Engineer: This site on the Desulfovibrionaceae toxin ParE1/3/4 is mostly helical and mixes greasy side chains with glutamates. An antibody Fv has to cover the first without stranding the charges on the second.

The target sequence is: MAKVVLSPEAIEDILSIHQYILERDGFAQAEAILQRLENKVYSLEKLSLRGKFPDELLDFGNSKIREIQEAPWRIFYYPEKDTIFVLAVLDGRRSMADLLLERLME

The starting Fv is: VH: QVQLQQSGPEDVKPGASVKISCKASGYSITDSRLYWNWVKQSPGKGLEWLAHIDSSGITNYNPSLKSRATLTVDKSSSTVYLELRSLTSEDSSVYYCARAKRGIFYYVIDYWGQGTTVTVSS VL: DIVMTQTPSSLPVSLGDQASISCRSSQSLKYSPSYFRLEWYLQKPGQSPKLLIYKASNRFSGVPDRFSGSGSGTDFTLKISRVEAEDLGIYYCFQSDEAPFTFGAGTKLELK

This is the structural model for those sequences.
Amino acid sequence: MAKVVLSPEAIEDILSIHQYILERDGFAQAEAILQRLENKVYSLEKLSLRGKFPDELLDFGNSKIREIQEAPWRIFYYPEKDTIFVLAVLDGRRSMADLLLERLME
Amino acid sequence: QVQLQQSGPEDVKPGASVKISCKASGYSITDSRLYWNWVKQSPGKGLEWLAHIDSSGITNYNPSLKSRATLTVDKSSSTVYLELRSLTSEDSSVYYCARAKRGIFYYVIDYWGQGTTVTVSS
Amino acid sequence: DIVMTQTPSSLPVSLGDQASISCRSSQSLKYSPSYFRLEWYLQKPGQSPKLLIYKASNRFSGVPDRFSGSGSGTDFTLKISRVEAEDLGIYYCFQSDEAPFTFGAGTKLELK
């Protein structure tokens, strides 16, 4: 059974999404989005190898970072032994290669 | 150190309005995902969550208030206000302001004011 | 609205007893497997409420380890392993999963 660990940066990503939705759509919608993201992140405990490798990392030889989606957001993670490390939760409309590689080095 | 100081007791007549203040000190009201909550405690009825407001002014109200309440925040004075209108004897209670801190896995009320007693009597 | 049902309403104890307070929600609280947005508060006589437990089982800073929370879904429990005089008061469970947020009716922990 894999354990999911969110990086401090991934936690901040989720809280920023919550704040954005809160300001745009109100508290109820922000809470609903938070629940959807949490459920999707948690699903990695059982289904972590089903995530694809991000297209923007193909040119960098990535064999580690995978993604799953809760549209429009992309959840980036990598498995390590019994642990799933969540690196980022980001809006899928932007290239994220530099950000992902920087967070991985940390 | 975080402190919440509420305005003093109110004795009012039915149909009146009251505006309770809650002044925050010991942190920046604009820094984090903080929510200002109001909680009512009636004799014999325990605690009732009334509403909250964040630093951006986004509010969420318990429907039990029947649109009789307005929360506002004044960033310059670090003060949050609850205005409660059209008071009846059922509004006689202690009203607490309380700070909640939001994380992705929790919404915790970590600091409470001392309470403000409102008495509605004819 | 999520209704939070606490039992018992009054819990008489002797100092040193183990105490157990139950809280049941009218619907399953949404969660990951590791946590629930359920909190426990203690209100001592003449004081404002204070946070004891969050995420159903995490003790807040400064709360003694004789307090423990457990449970999942709709059923949650607060236990006090050895009641001390400073533990007397009214305990409230609170759900922060869905607005309007709601408290249980309270459990008064009191001396026999």

Analyst: All structures and outcomes here are computed predictions, not measurements. Binder residues are marked HC for heavy chain or LC for light chain, and are numbered sequentially along each chain.

Engineer: Is the first step, LC P33V/Y35W, likely to gain or lose affinity?

Analyst: Likely neither; predicted affinity holds, and the start remains our baseline. In CDR-L1, LC Pro33 rests against target Tyr42 and LC Tyr35 hydrogen-bonds to target Glu38. The valine finds no lasting partner and the tryptophan only grazes Glu38, so neither original contact seems essential.

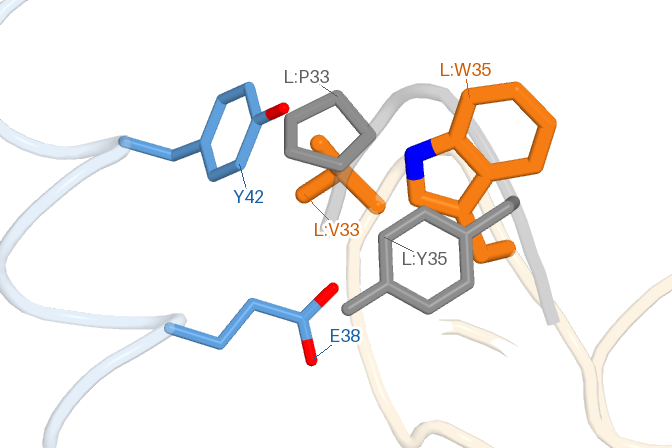
LC P33V/Y35W near target Glu38 and Tyr42, with old side chains gray, new ones orange and target residues blue. The close-ups each come from a single predicted structure, whose polar contacts are dashed; the discussion ignores those that don't recur across predictions.

Engineer: If LC Y31H/S34G were built, would it beat the baseline?

Analyst: The prediction is yes, and both mutations carry forward. LC Tyr31 only brushes target Gln35 and Asn39, whereas histidine hydrogen-bonds to Gln35 and Glu38, though LC Lys30 leaves Gln35. LC position 34 makes no stable contact either way. The new bonds may explain the gain, but glycine could also help the loop bend.

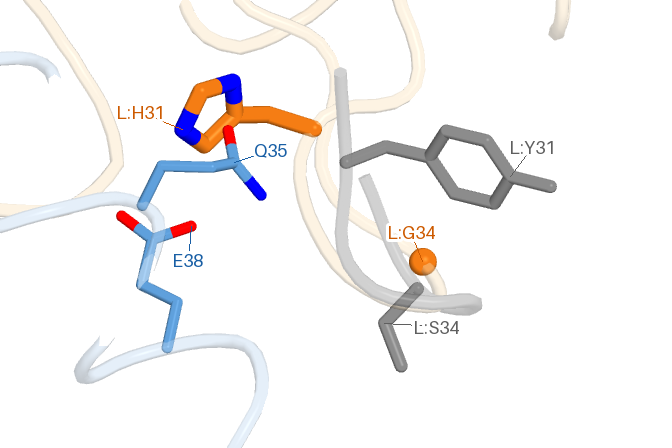
LC Y31H/S34G near target Gln35 and Glu38.

Engineer: What is the effect of HC R33W/I104W on affinity?

Analyst: Predicted affinity decreases. HC Arg33, in CDR-H1, forms a salt bridge with target Glu12, hydrogen-bonds to Ser16 and lies against Leu15; tryptophan offers only packing. In CDR-H3, HC Trp104 gives up target Ile11 and Leu15 while reaching Leu34, Leu37 and Tyr42. The cost could be lost polar bonds, added bulk or both.

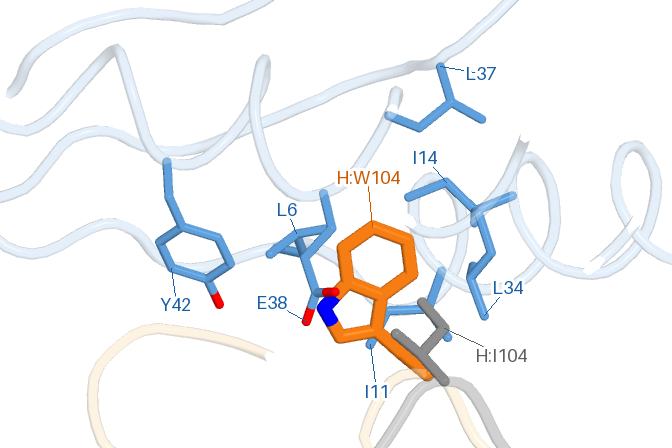
HC I104W among target Ile11, Ile14, Leu34, Leu37, Glu38 and Tyr42.

Engineer: Is HC S32N a poorer binder than the baseline?

Analyst: No, it is predicted to be equivalent, and serine stays. The longer asparagine settles against target Gln19, which HC Ser32 hardly reaches, but that contact apparently adds little.

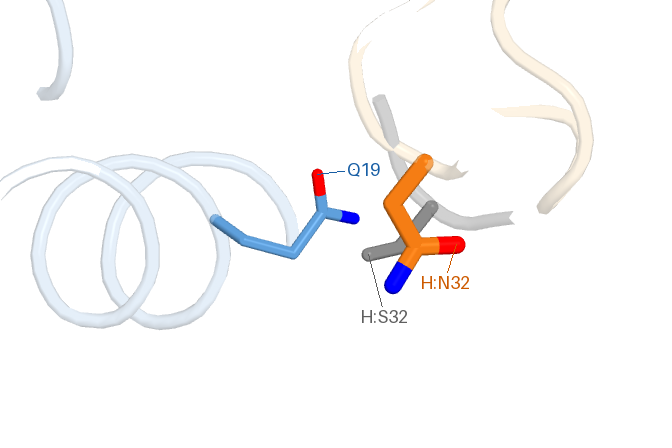
HC S32N beside target Gln19.

Engineer: What impact does LC R37H have on binding strength?

Analyst: Modelled strength is unaffected, so the baseline stands. LC Arg37 forms a salt bridge with target Glu38, while the shorter, mostly neutral histidine holds no contact. That bridge looks dispensable.

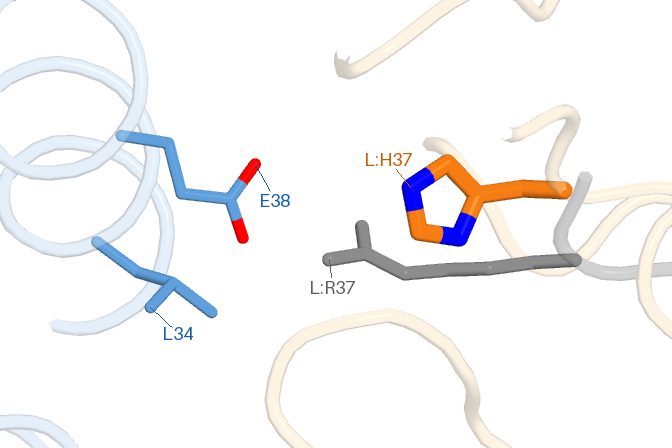
LC R37H near target Leu34 and Glu38.

Engineer: Would HC R33M/H52W/I58M gain or lose affinity?

Analyst: It is expected to lose a great deal, and has no reliable placement on the target. Methionine cannot reproduce the bonds from HC Arg33 to target Glu12 and Ser16. In CDR-H2, HC His52 meets target Phe27, where tryptophan may crowd, and HC Ile58 meets target Leu22 and Glu23. No single mutation can be blamed.

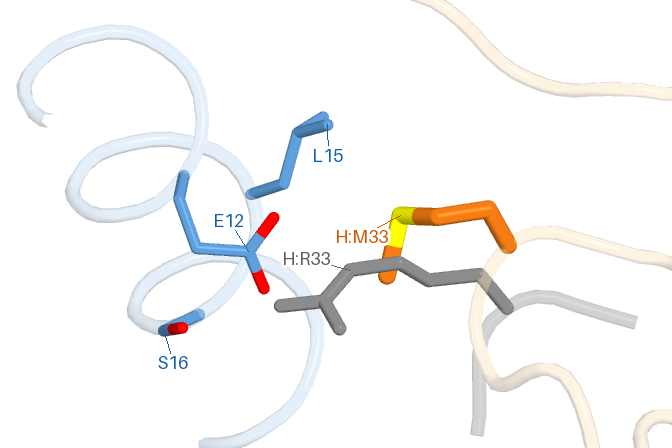
HC R33M with target Glu12, Leu15 and Ser16.

Engineer: Would HC R102G/I104L outdo the baseline?

Analyst: Probably not; it is predicted to fall far short. Glycine removes the salt bridge from HC Arg102 to target Glu31 and may loosen CDR-H3. Leucine reshapes the side chain lying against target Ile11, Ile14, Leu15 and Glu38. The resulting complex is too uncertain to show new contacts.

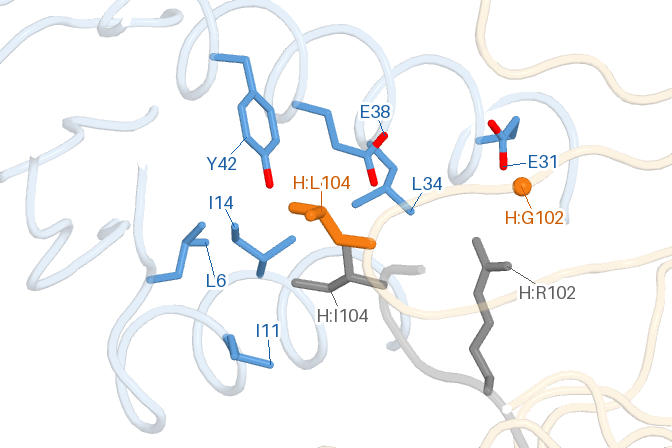
HC R102G/I104L with target Ile11, Ile14, Glu31, Leu34 and Glu38.

Engineer: How does HC Y35V/R102H affect affinity?

Analyst: Computed affinity drops sharply, with no dependable binding geometry. HC Tyr35 covers target Leu22 and Phe27, which valine is probably too small to span. Histidine at HC 102 lacks arginine's reach and steady charge for target Glu31. Either loss could matter.

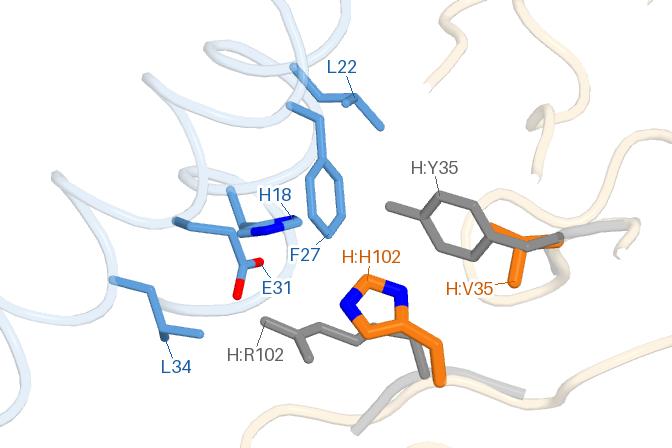
HC Y35V/R102H laid onto the earlier design's pose, with target Leu22, Phe27 and Glu31.

Engineer: Is HC Y35M/I58L/N60V a poorer binder?

Analyst: Yes, far poorer in the prediction. HC Tyr35, Ile58 and Asn60 together enclose target Leu22 and Phe27. The replacements are all hydrophobic, so I infer that this patch needs a particular shape as well as grease, though there is no trustworthy structure to show it.

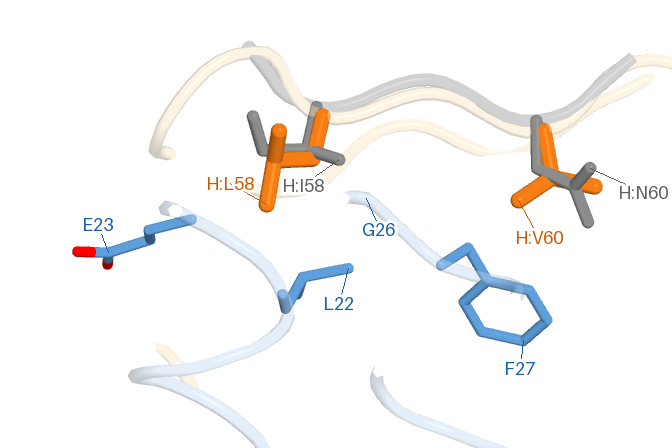
HC I58L/N60V laid onto the earlier design's pose, with target Leu22, Glu23, Gly26 and Phe27.

Engineer: What does HC I58V do to binding strength?

Analyst: Predicted strength increases, and valine joins the baseline. One carbon smaller, it keeps target Leu22 and lets go of Glu23, while HC Asp54 now reaches Leu22 too. The trim may let CDR-H2 sit closer, or spare a carboxylate a greasy neighbor.

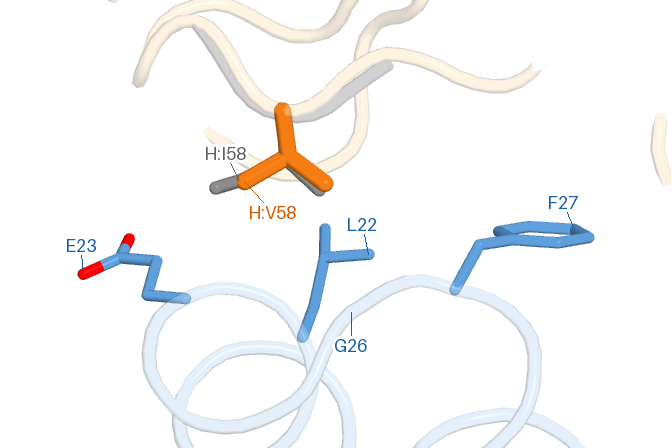
HC I58V near target Leu22, Glu23, Gly26 and Phe27.

Engineer: Is HC R102N likely to gain or lose affinity?

Analyst: It is predicted to lose heavily. The short, neutral asparagine drops the salt bridge to target Glu31, finds no stable substitute, and the Fv sits differently. This lone mutation suggests that HC Arg102 anchors the complex, which could also account for both earlier losses involving it.

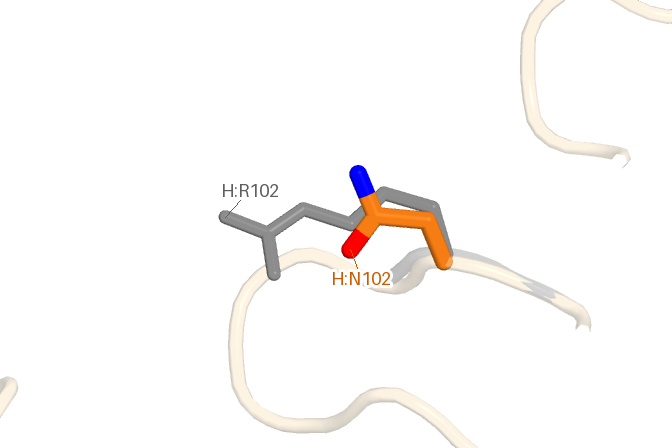
HC R102N, with the old binder laid onto the new pose and no target residue close enough to draw.

Engineer: Would HC N60Y with LC H31L beat the baseline?

Analyst: Probably not; they are modelled as even, so neither mutation is kept. HC Tyr60 meets target Phe27 as asparagine does. LC Leu31 loses histidine's contact with target Gln35 and merely skims Asn39. HC Asp54 leaves target Leu22 but also escapes the like charge of Glu23, and HC Phe105 leaves target Leu6. These changes may cancel.

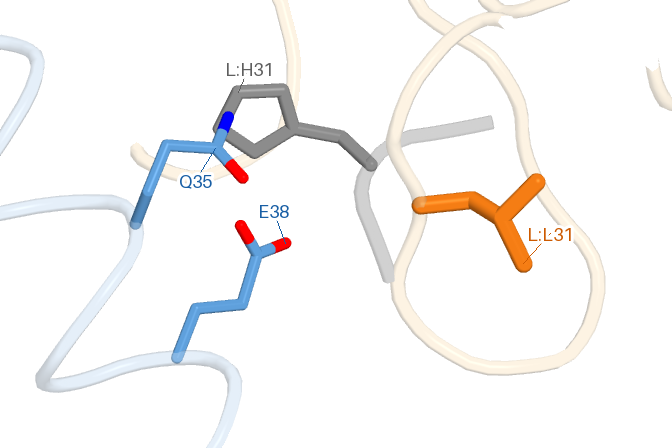
LC H31L near target Gln35 and Glu38.

Engineer: Evaluate the effect of HC Y35F/H52N/I104L on affinity.

Analyst: Predicted affinity increases, and all three carry forward. HC Phe35 keeps target Leu22 and Phe27 without a hydroxyl, and HC Asn52 still meets Phe27. HC Leu104 retains target Ile11 and Ile14 but trades Leu15 and Glu38 for Leu34, plausibly a better hydrophobic match.

Elsewhere, HC Arg102 gains target Leu34 and HC Tyr107 gains target Phe27. HC Asp54 loses its hydrogen bond to target Gln19, and both it and HC Ser56 withdraw from target Glu23, perhaps easing repulsion between the acids. The credit belongs to the set.

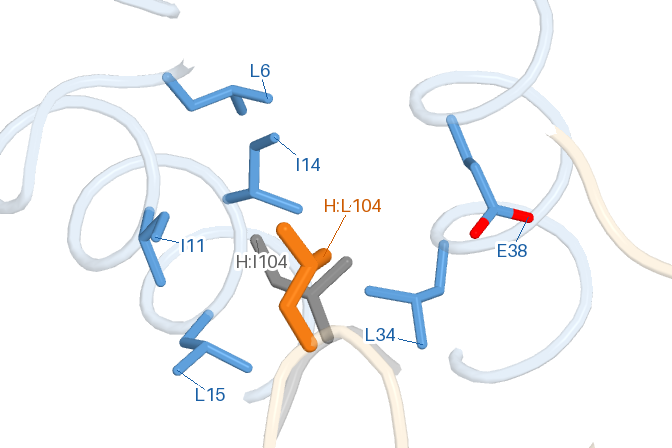
HC I104L among target Ile11, Ile14, Leu15, Leu34 and Glu38.

Engineer: Is HC S32N/L104I with LC P33Y a poorer binder?

Analyst: Yes, it is predicted to be poorer. HC Asn32 has no lasting contact, HC Ile104 regains target Leu15, and LC Tyr33 keeps target Tyr42 while adding Glu45 and a hydrogen bond to the Val4 backbone. HC Asp54 recovers its bond to target Gln19, but HC Tyr107 loses target Phe27. These contacts do not readily explain the decline.

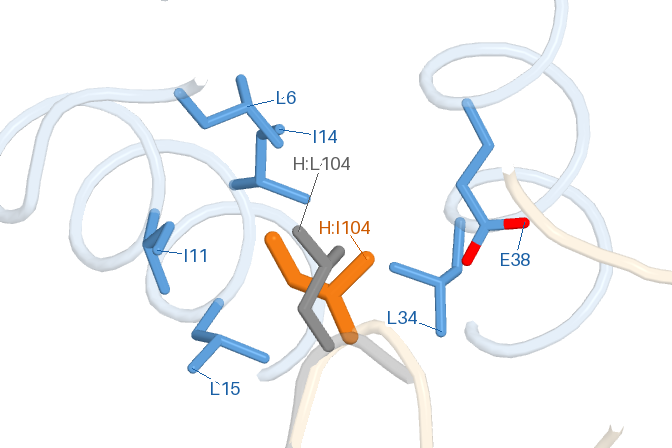
HC L104I among target Ile11, Ile14, Leu15 and Leu34.

Engineer: What is the impact of HC S32N alone on this baseline?

Analyst: Computed binding strength is unchanged, and serine stays. Where serine has no partner, asparagine just grazes target Gln19. LC His31 gains a hydrogen bond to target Gln35, while HC Asp54 nears the like-charged target Glu23. The previous decline therefore probably involves the other two mutations.

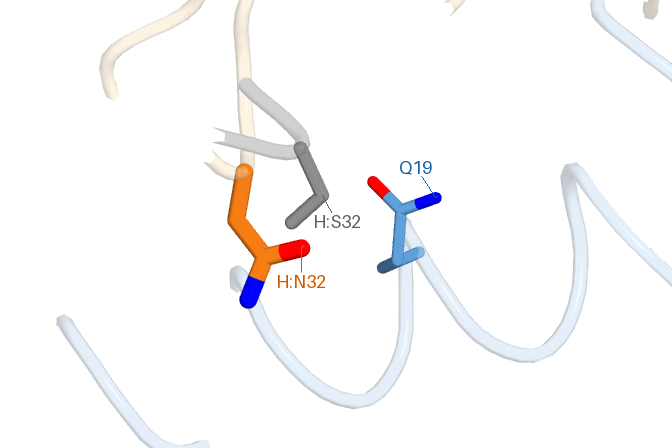
HC S32N near target Gln19.

Engineer: Would HC N52H with LC P33Y gain or lose affinity?

Analyst: It is expected to lose affinity. HC His52 keeps target Phe27, LC Tyr33 hydrogen-bonds to target Glu45 and the Val4 backbone, and HC Ser56 regains target Glu23. However, HC Asp54 loses target Leu22, HC Tyr107 loses target Phe27, and LC His31 loses its bond to target Glu38. Gripping the edge may disturb the center, but both steps with LC Tyr33 also reverse an HC mutation, so the cause stays open.

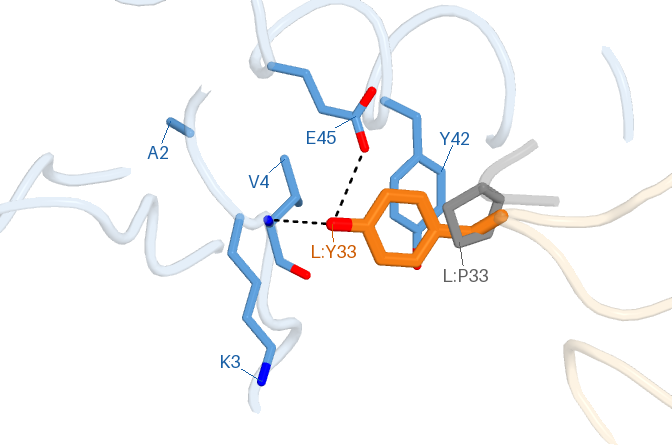
LC P33Y near target Val4, Tyr42 and Glu45.

Engineer: Which design is best overall?

Analyst: The one combining HC Y35F/H52N/I58V/I104L with LC Y31H/S34G. It is predicted to bind far better than the start, with moderate confidence in its interface.

Its sequence is: VH: QVQLQQSGPEDVKPGASVKISCKASGYSITDSRLFWNWVKQSPGKGLEWLANIDSSGVTNYNPSLKSRATLTVDKSSSTVYLELRSLTSEDSSVYYCARAKRGLFYYVIDYWGQGTTVTVSS VL: DIVMTQTPSSLPVSLGDQASISCRSSQSLKHSPGYFRLEWYLQKPGQSPKLLIYKASNRFSGVPDRFSGSGSGTDFTLKISRVEAEDLGIYYCFQSDEAPFTFGAGTKLELK

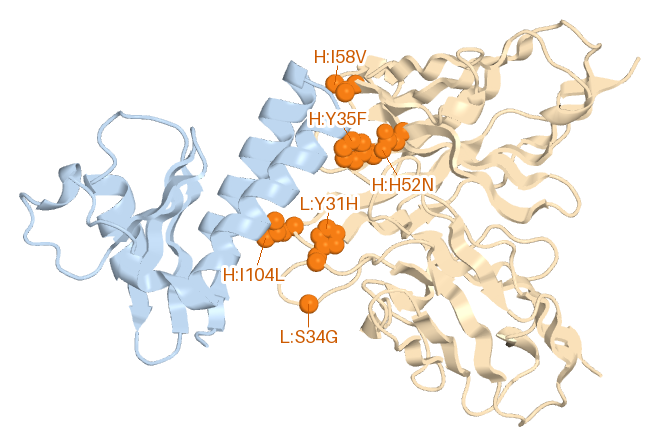
The whole final complex, with the target pale blue, the binder pale orange and side chains that differ from the start as orange spheres.

Engineer: What does this target want from a binder?

Analyst: The predictions most clearly favor arginine at HC 102, paired with target Glu31. They also favor HC Arg33 facing target Glu12 and Ser16, though that evidence comes from combined mutations.

Around target Leu22 and Phe27, they favor an aromatic ring at HC 35 and compact neighbors, HC Val58 and Asn52, supported by HC Tyr107 and LC Phe101. Target Ile11, Ile14 and Leu34 suit a medium aliphatic residue, HC Leu104. LC His31, introduced with LC Gly34, offers a polar partner for target Gln35 and Glu38, while HC 32 and LC 37 tolerate the swaps tried.

They disfavor replacing either HC arginine, and combinations that remove the ring at HC 35 or put tryptophan at HC 52 or 104. Extra contacts at the edge, like those of LC Tyr33, are no guarantee of better predicted binding.